A helical minibinder against a DUF3211 protein from Acidianus

The surface covered by the binder was mostly loop, with exposed leucine and tyrosine side chains, a cluster of acidic residues, and some strand and helix at the margins. It belonged to a DUF3211 domain-containing protein from Acidianus, possibly one domain of a longer chain.

Target sequence: MIKEELLLYIKEGRKEDFLKKISSILPPSDDVSISLGKMGLYEYVIDRNGFSLIQMAEDEYLPYLSSNEKRIEFHQIPKTLIEKIDYVKVLEQLKSILEQFGGRDKKYSSLAKEVGELIEALRN

Starting binder, 92 residues: NSEGERQIFYFMMRLLDNANPAEIIEKLEQQLRLPKRALNQSRREPAQRDPAEEAILEELIEGLEEALALWRSGEGREHALRKRRRAEAAAQ

Predicted starting complex, target first:
């Protein structure tokens, strides 16, 4: 079911719909995200709640503790990052996250299997 | 003094004079998410894992959770002021 929807978005080049669907599938855990890439001190990520921009600090004392996270919309993601999206790499990260959570809830194991089947279909 | 402990100390010293307890708790909660996400992502990318970076992230997570617990219990300010006084004495 999700496999067919995701395949449709990929075939039609609907990157926003693809990424929003990935976000909706992700487990609602604060430590789970998929990186879309970095541009300088900015990193763009997807989690269960949508898209975020993480701005890393230019603070030599606090490289990890002075960063800021801000919710953003899809159109705020740089086009160069959107153009570089590798669907298979995103799906592999999603599958790995779903497998990680599959031990707690069998629905994530089923979703991981569907994602794995989609990945194999895209490699052929 | 590990790199993770050094960063937490400096982070806390900046907050003590500029935020009330509720703001400090909120900031600690916010800052905890990023190291956790980074560590999780690093563990999922085995070809690019950096054990030294992971160790720093683990120290940050542990130290932030300890600080958060102290601030939620009402002991955070006294604990941080005690550390500041010891650091000032050592610099003399």

Every structure and outcome here was computed, so each describes predicted binding and none was measured. Three binder helices met the target. Helix 1 lay along the target's Y61 to L65, helix 2 crossed its acidic cluster, and helix 3 covered its Y64 and L65. Each candidate made several swaps in the binder and was compared with the current lead, at first the starting design.

1. The first candidate was R33E+R44Y. R33 formed a salt bridge with the target's E69 and touched D30, while R44 hydrogen-bonded to the target's S33 backbone and rested on I97. The predicted effect was strongly negative, and no reliable binding pose emerged. Glutamate beside two target acids probably brought repulsion, though the tyrosine may also have contributed.

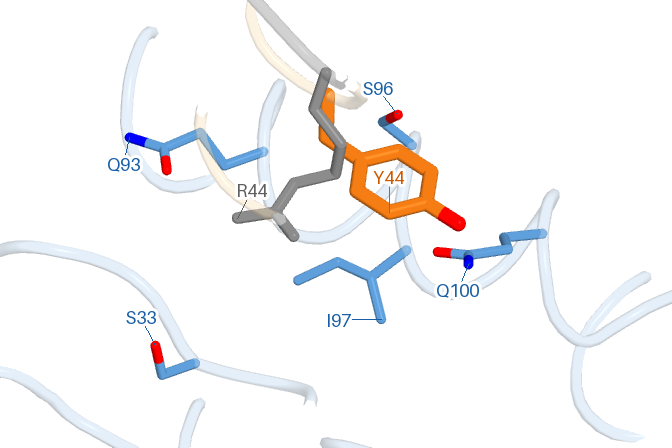
R44Y laid onto the earlier pose near the target's S33, I97 and Q100, with the old side chain gray, the new one orange and target residues blue. Dashes in these pictures mark polar contacts in a single prediction; a bond that most other predictions lack is treated as absent in the text.

2. In F11H+L60F, F11 had lain against the target's L62 and L65, and L60 against its Y64 and L65. This pair had a negative predicted effect and left the binder's placement uncertain. Histidine may have been too polar for the leucines, or phenylalanine too bulky for the space.

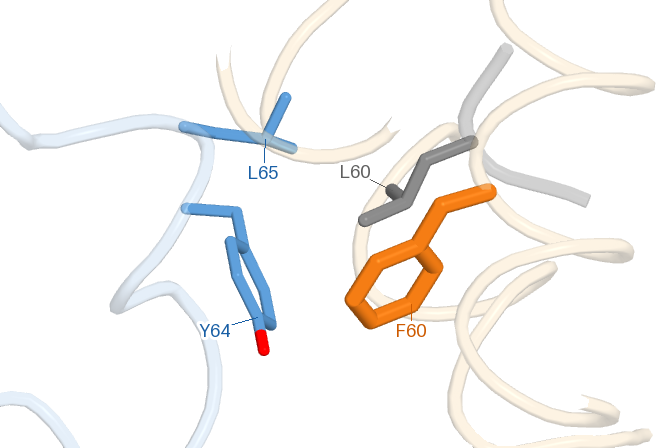
L60F beside the target's Y64 and L65.

3. Next came Q30M+Q31N. Q30 grazed the target's N68 and E69, while Q31 touched its L65 and hydrogen-bonded to the S67 backbone. The predicted effect was neutral, and the current lead stayed. M30 settled against the target's N68 and N31 kept both contacts, suggesting that a shorter amide could do the same job.

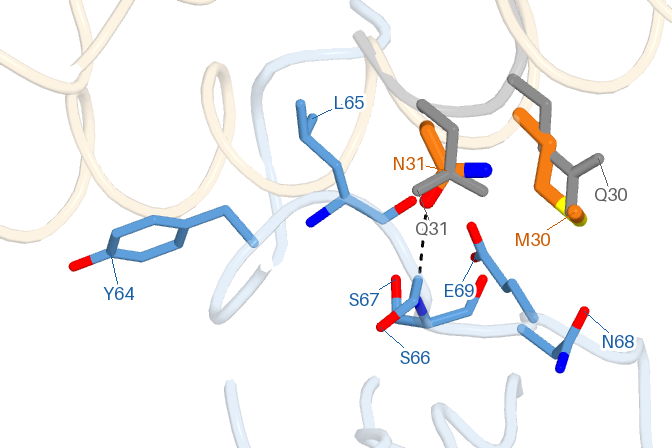
Q30M+Q31N along the target's L65 to E69.

4. Q7F+R37K changed Q7, which rested on the target's P63, and R37, which formed salt bridges with its D47 and E69 and hydrogen-bonded to the D30 backbone. The predicted effect was negative, with no dependable pose. Lysine kept the charge but probably could not engage as many partners as arginine's broad guanidinium group. The new ring at position 7 was another possible cause.

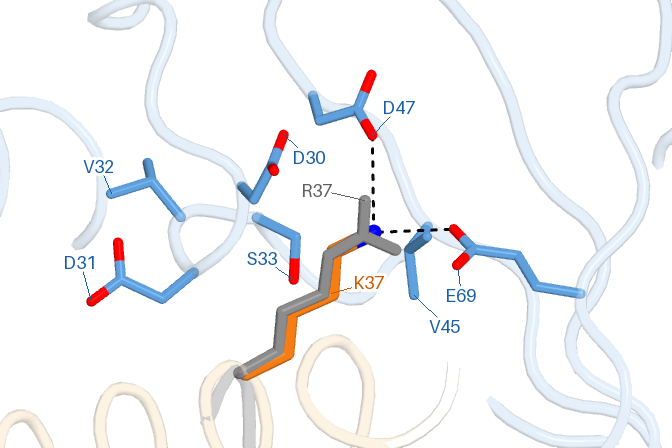
R37K among the target's D30, D31, S33, D47 and E69.

5. In I8M+K27R+K36A+R44P, I8 and K27 had only brushed the target's L65 and N68, respectively. K36 had touched its D31, and R44 its S33 and I97. Together the swaps had a large negative predicted effect, and the complex could not be placed with confidence. Proline may have distorted helix 2, while alanine removed a positive charge beside an aspartate.

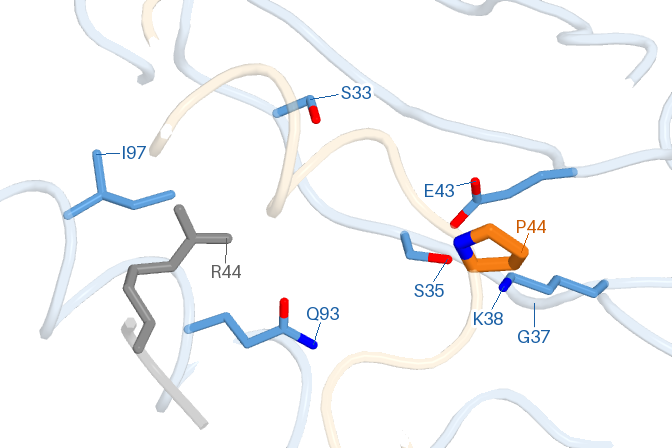
R44P laid onto the earlier pose near the target's S33, Q93 and I97.

6. P35S+A52E altered two residues with no consistent target contact. The predicted effect was positive, and this became the current lead. S35 only skimmed the target's L65, and E52 made no steady contact. Elsewhere, Q7 gained a hydrogen bond to the target's Y64 backbone, while E53 lost its bond to that tyrosine. Removing a proline may have let helix 2 settle, but the swapped residues' own contacts did not explain the gain.

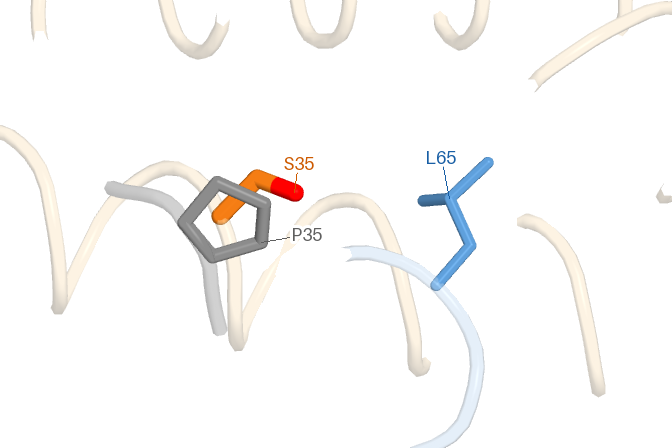
P35S near the target's L65.

7. A38R+E53D combined a swap at A38, which had no steady contact, with one at E53, which leaned on the target's Y64. A positive predicted effect carried both forward. R38 now lay against that tyrosine, and D53 both touched it and hydrogen-bonded to it. The shorter acid may have positioned its carboxylate better, though the added arginine contact could also account for the result.

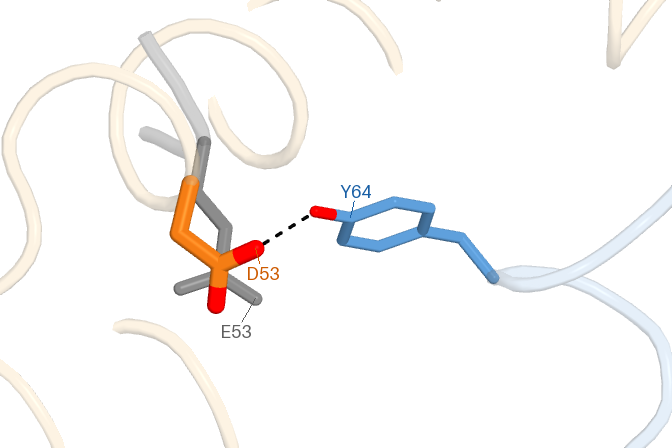
E53D beside the target's Y64.

8. For I8V+F11L+K36R, the old contacts were slight between I8 and the target's L65, and fuller between F11 and its L62 and L65 and between K36 and its D31. The predicted effect was positive, so all three joined the current lead. Each kept its partners, and K27 gained a hydrogen bond to the target's N68. Smaller hydrophobic side chains may have eased the fit, or arginine may have suited the aspartate better.

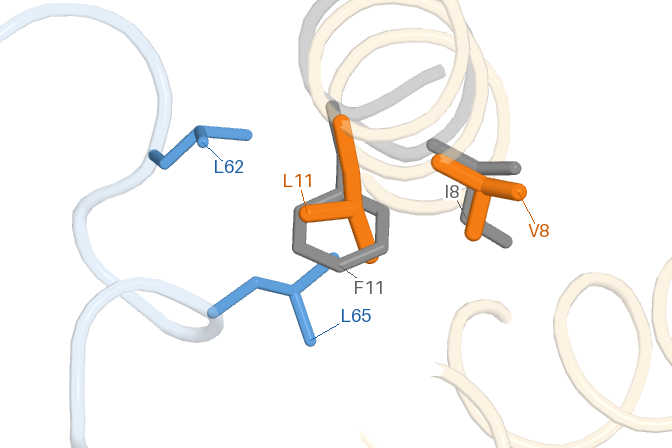
I8V+F11L facing the target's L62 and L65.

9. Y10R+Q30E replaced Y10, which covered the target's Y61 and L62, and Q30, which now touched its N68 and E69 and hydrogen-bonded to the E69 backbone. Here the predicted effect was negative. R10 kept its neighbors and added a bond to the target's Y61 backbone. E30 retained its backbone bond but no longer packed against E69, and K27 lost its bond to the target's N68. An acid so near E69 was a plausible liability.

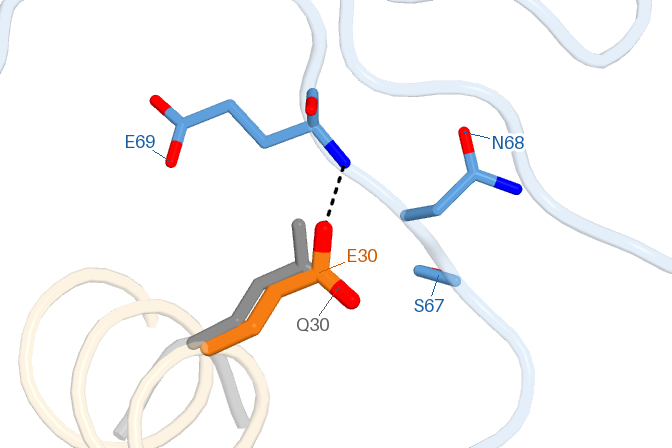
Q30E near the target's S67, N68 and E69.

10. In N1Q+R38K+Q41K+L60I, N1 had no steady partner and Q41 just reached the target's S35. R38 touched the target's Y64, and L60 its Y64 and L65. The set had a positive predicted effect and became the current lead. I60 kept both partners, K38 barely reached the tyrosine, and Q1 and K41 made no lasting contact. New hydrogen bonds joined R6 to the target's Y61 backbone and R44 to its Q100, suggesting a small reseating that no single swap could be credited with.

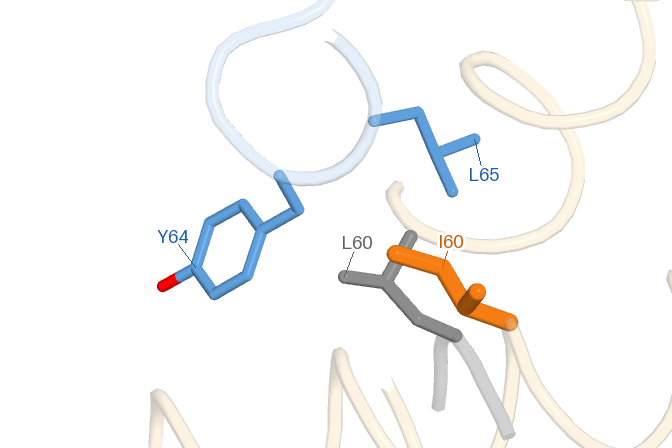
L60I against the target's Y64 and L65.

11. K27F+R33E+R44H+L57S involved all of these contacts: K27 with the target's N68, R33 with its E69, R44 with its S96, I97 and Q100, and L57 with its Y64. The predicted effect was sharply negative, and no credible pose was found. Charge reversal at position 33 was again a suspect, alongside reduced reach at 44 and lost hydrophobic bulk at 57.

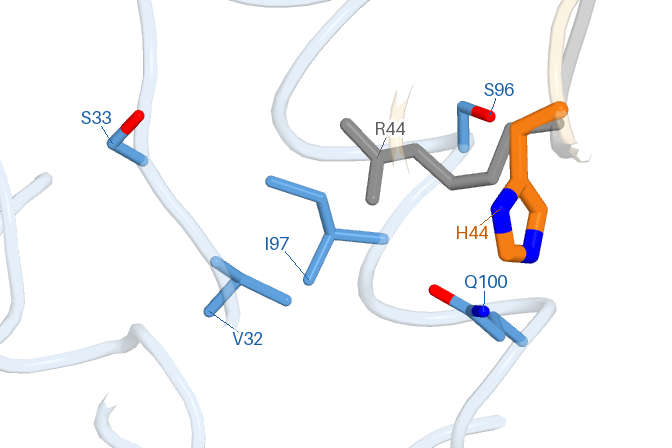
R44H laid onto the earlier pose near the target's S96, I97 and Q100.

12. R14M+R33N+R36N exchanged three arginines. R14 and R33 formed salt bridges with the target's D59 and E69, respectively, and R36 lay on its D31. A strongly negative predicted effect followed. Both bridges vanished: M14 only brushed the target's L62, and N33 its D30 and D31. Although N36 still touched D31, losing so much positive charge probably weakened attraction to this acidic surface.

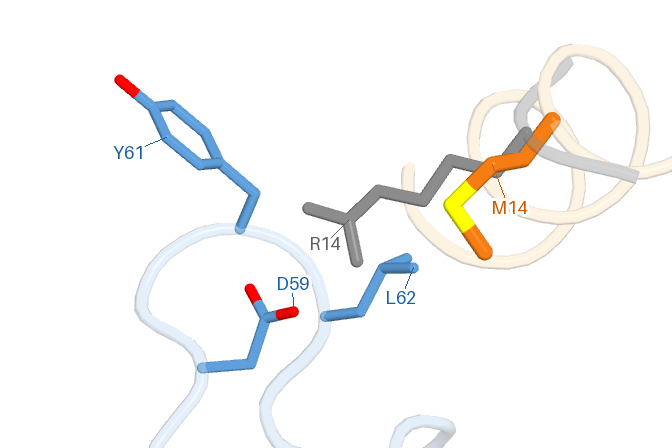
R14M near the target's D59, Y61 and L62.

13. In Q7L+R36K, Q7 had spanned the target's L62 to Y64 and hydrogen-bonded to the Y64 backbone, while R36 had touched its D31. The predicted effect came out negative. K36 kept its contact, but L7 touched only the target's P63, and R6 lost its backbone bond. Leucine's inability to hydrogen-bond was a likely cost, though the return to lysine may also have mattered.

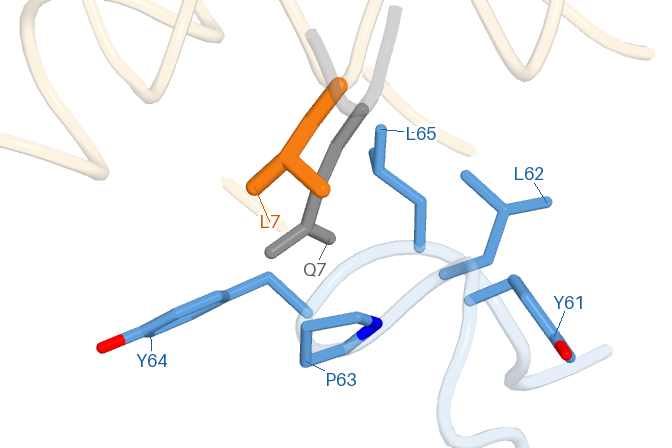
Q7L along the target's Y61 to L65.

14. R33V+L34I addressed neighbors on helix 2, where R33 paired with the target's E69 and L34 nestled against its I54, S67 and E69. Their predicted effect was negative. V33 merely grazed the target's D30, and I34 kept only S67. The salt bridge was gone, and isoleucine's earlier branch point probably shortened its reach toward the target's I54.

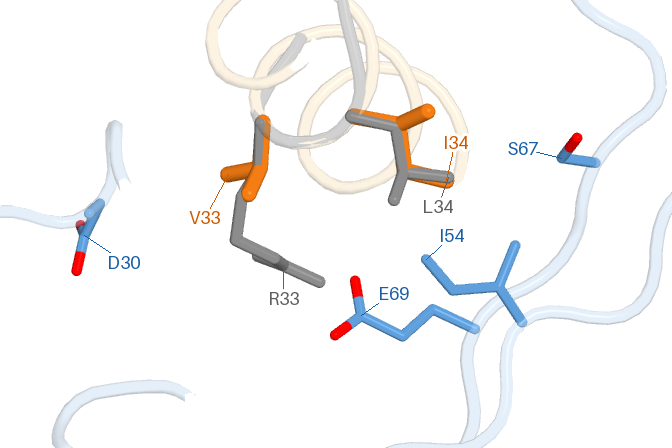
R33V+L34I near the target's D30, I54, S67 and E69.

15. Before Q30S+R36E+D53N+I60L, Q30 engaged the target's N68 and E69, R36 its D31, D53 its Y64, and I60 its Y64 and L65. The predicted effect was heavily negative. N53 and L60 preserved their contacts, including the hydrogen bond from position 53. However, S30 hardly reached the target, E36 put an acid against the target's D31, and R44 lost its bond to Q100. Repulsion and the lost bonds seemed the likeliest causes.

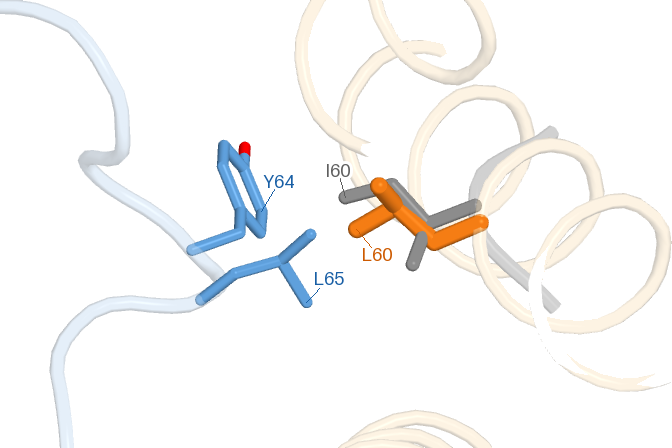
I60L beside the target's Y64 and L65.

16. Q7D+R44K+I60V changed Q7 on the target's L62 to Y64, R44 on its S96, I97 and Q100, and I60 on its Y64 and L65. Their combined predicted effect was large and negative. D7 kept the backbone hydrogen bond, but K44 engaged only the target's S96, and V60 only its L65. Smaller side chains probably left both sites poorly covered, and the added acid may have been unwelcome.

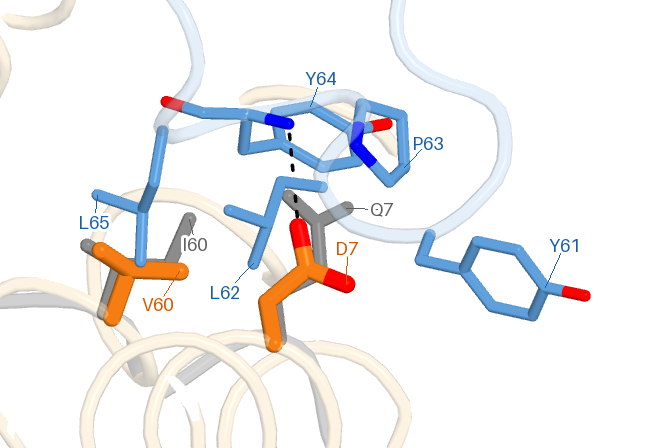
Q7D+I60V along the target's Y61 to L65.

17. In Q30E+D53E+E66Q, Q30 had hydrogen-bonded to the target's E69 backbone and D53 to its Y64, while the binder's E66 had no steady contact. The predicted effect proved negative. E53 touched the tyrosine without bonding to it, and Q66 stayed clear of the target. As in candidate 9, E30 came with the loss of K27's bond to the target's N68. Either missing bond could have contributed.

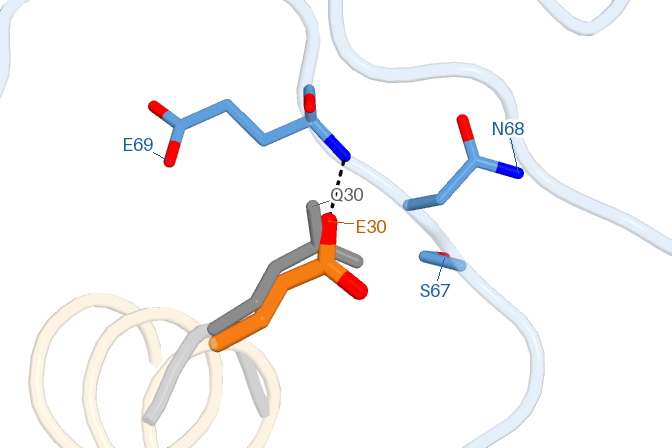
Q30E beside the target's S67, N68 and E69.

18. R36M+D53M replaced R36, on the target's D31, and D53, hydrogen-bonded to its Y64. This gave a negative predicted effect. Both methionines still touched those partners, but the hydrogen bond disappeared, as did the positive charge near the target's D31. Contact alone apparently did not substitute for polar complementarity.

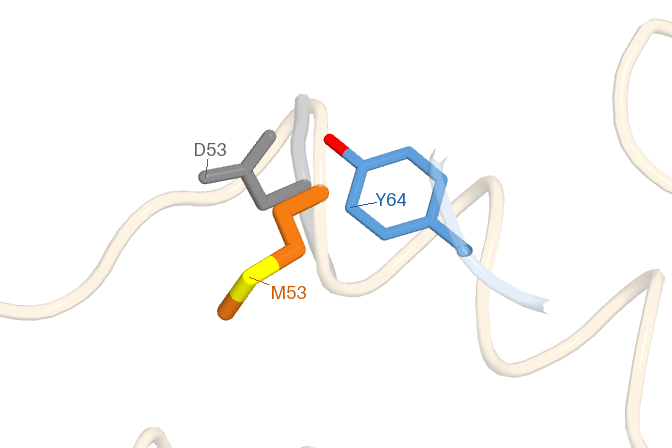
D53M beside the target's Y64.

The best design overall was candidate 10, which gathered the swaps from candidates 6, 7, 8 and 10. Its interface was modelled with confidence, and its predicted binding was far better than that of the start.

Final binder: QSEGERQVFYLMMRLLDNANPAEIIEKLEQQLRLSRRKLNKSRREPAQRDPEDEAILEEIIEGLEEALALWRSGEGREHALRKRRRAEAAAQ

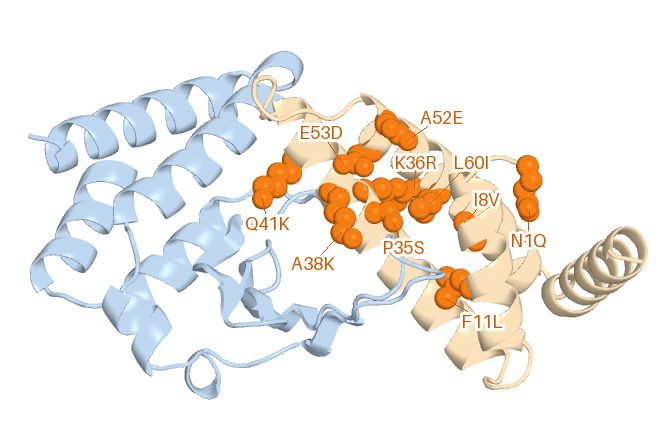
The final complex, with the target pale blue, the binder pale orange and side chains that differ from the start shown as orange spheres.

Because swaps always came in groups, the preferences at single positions remained inferences. On the target's Y61 to L65 loop, the predictions favored close hydrophobic cover from the binder's Y10, L11, L57 and I60, edged with hydrogen bonds from R6, Q7 and D53. Candidates with a larger ring or a smaller valine at position 60 fared worse.

Opposite the target's D31, D47, D59 and E69, the predictions favored arginines at binder positions 14, 33, 36 and 37. They also favored a long R44 reaching the target's S96, I97 and Q100, leucine at 34 reaching its I54, and neutral amides at 30 and 31 along its S67 to E69. The changes to avoid were acids at binder positions 30, 33 and 36, replacement of the interface arginines even by lysine, and nonpolar side chains where Q7 and D53 made hydrogen bonds.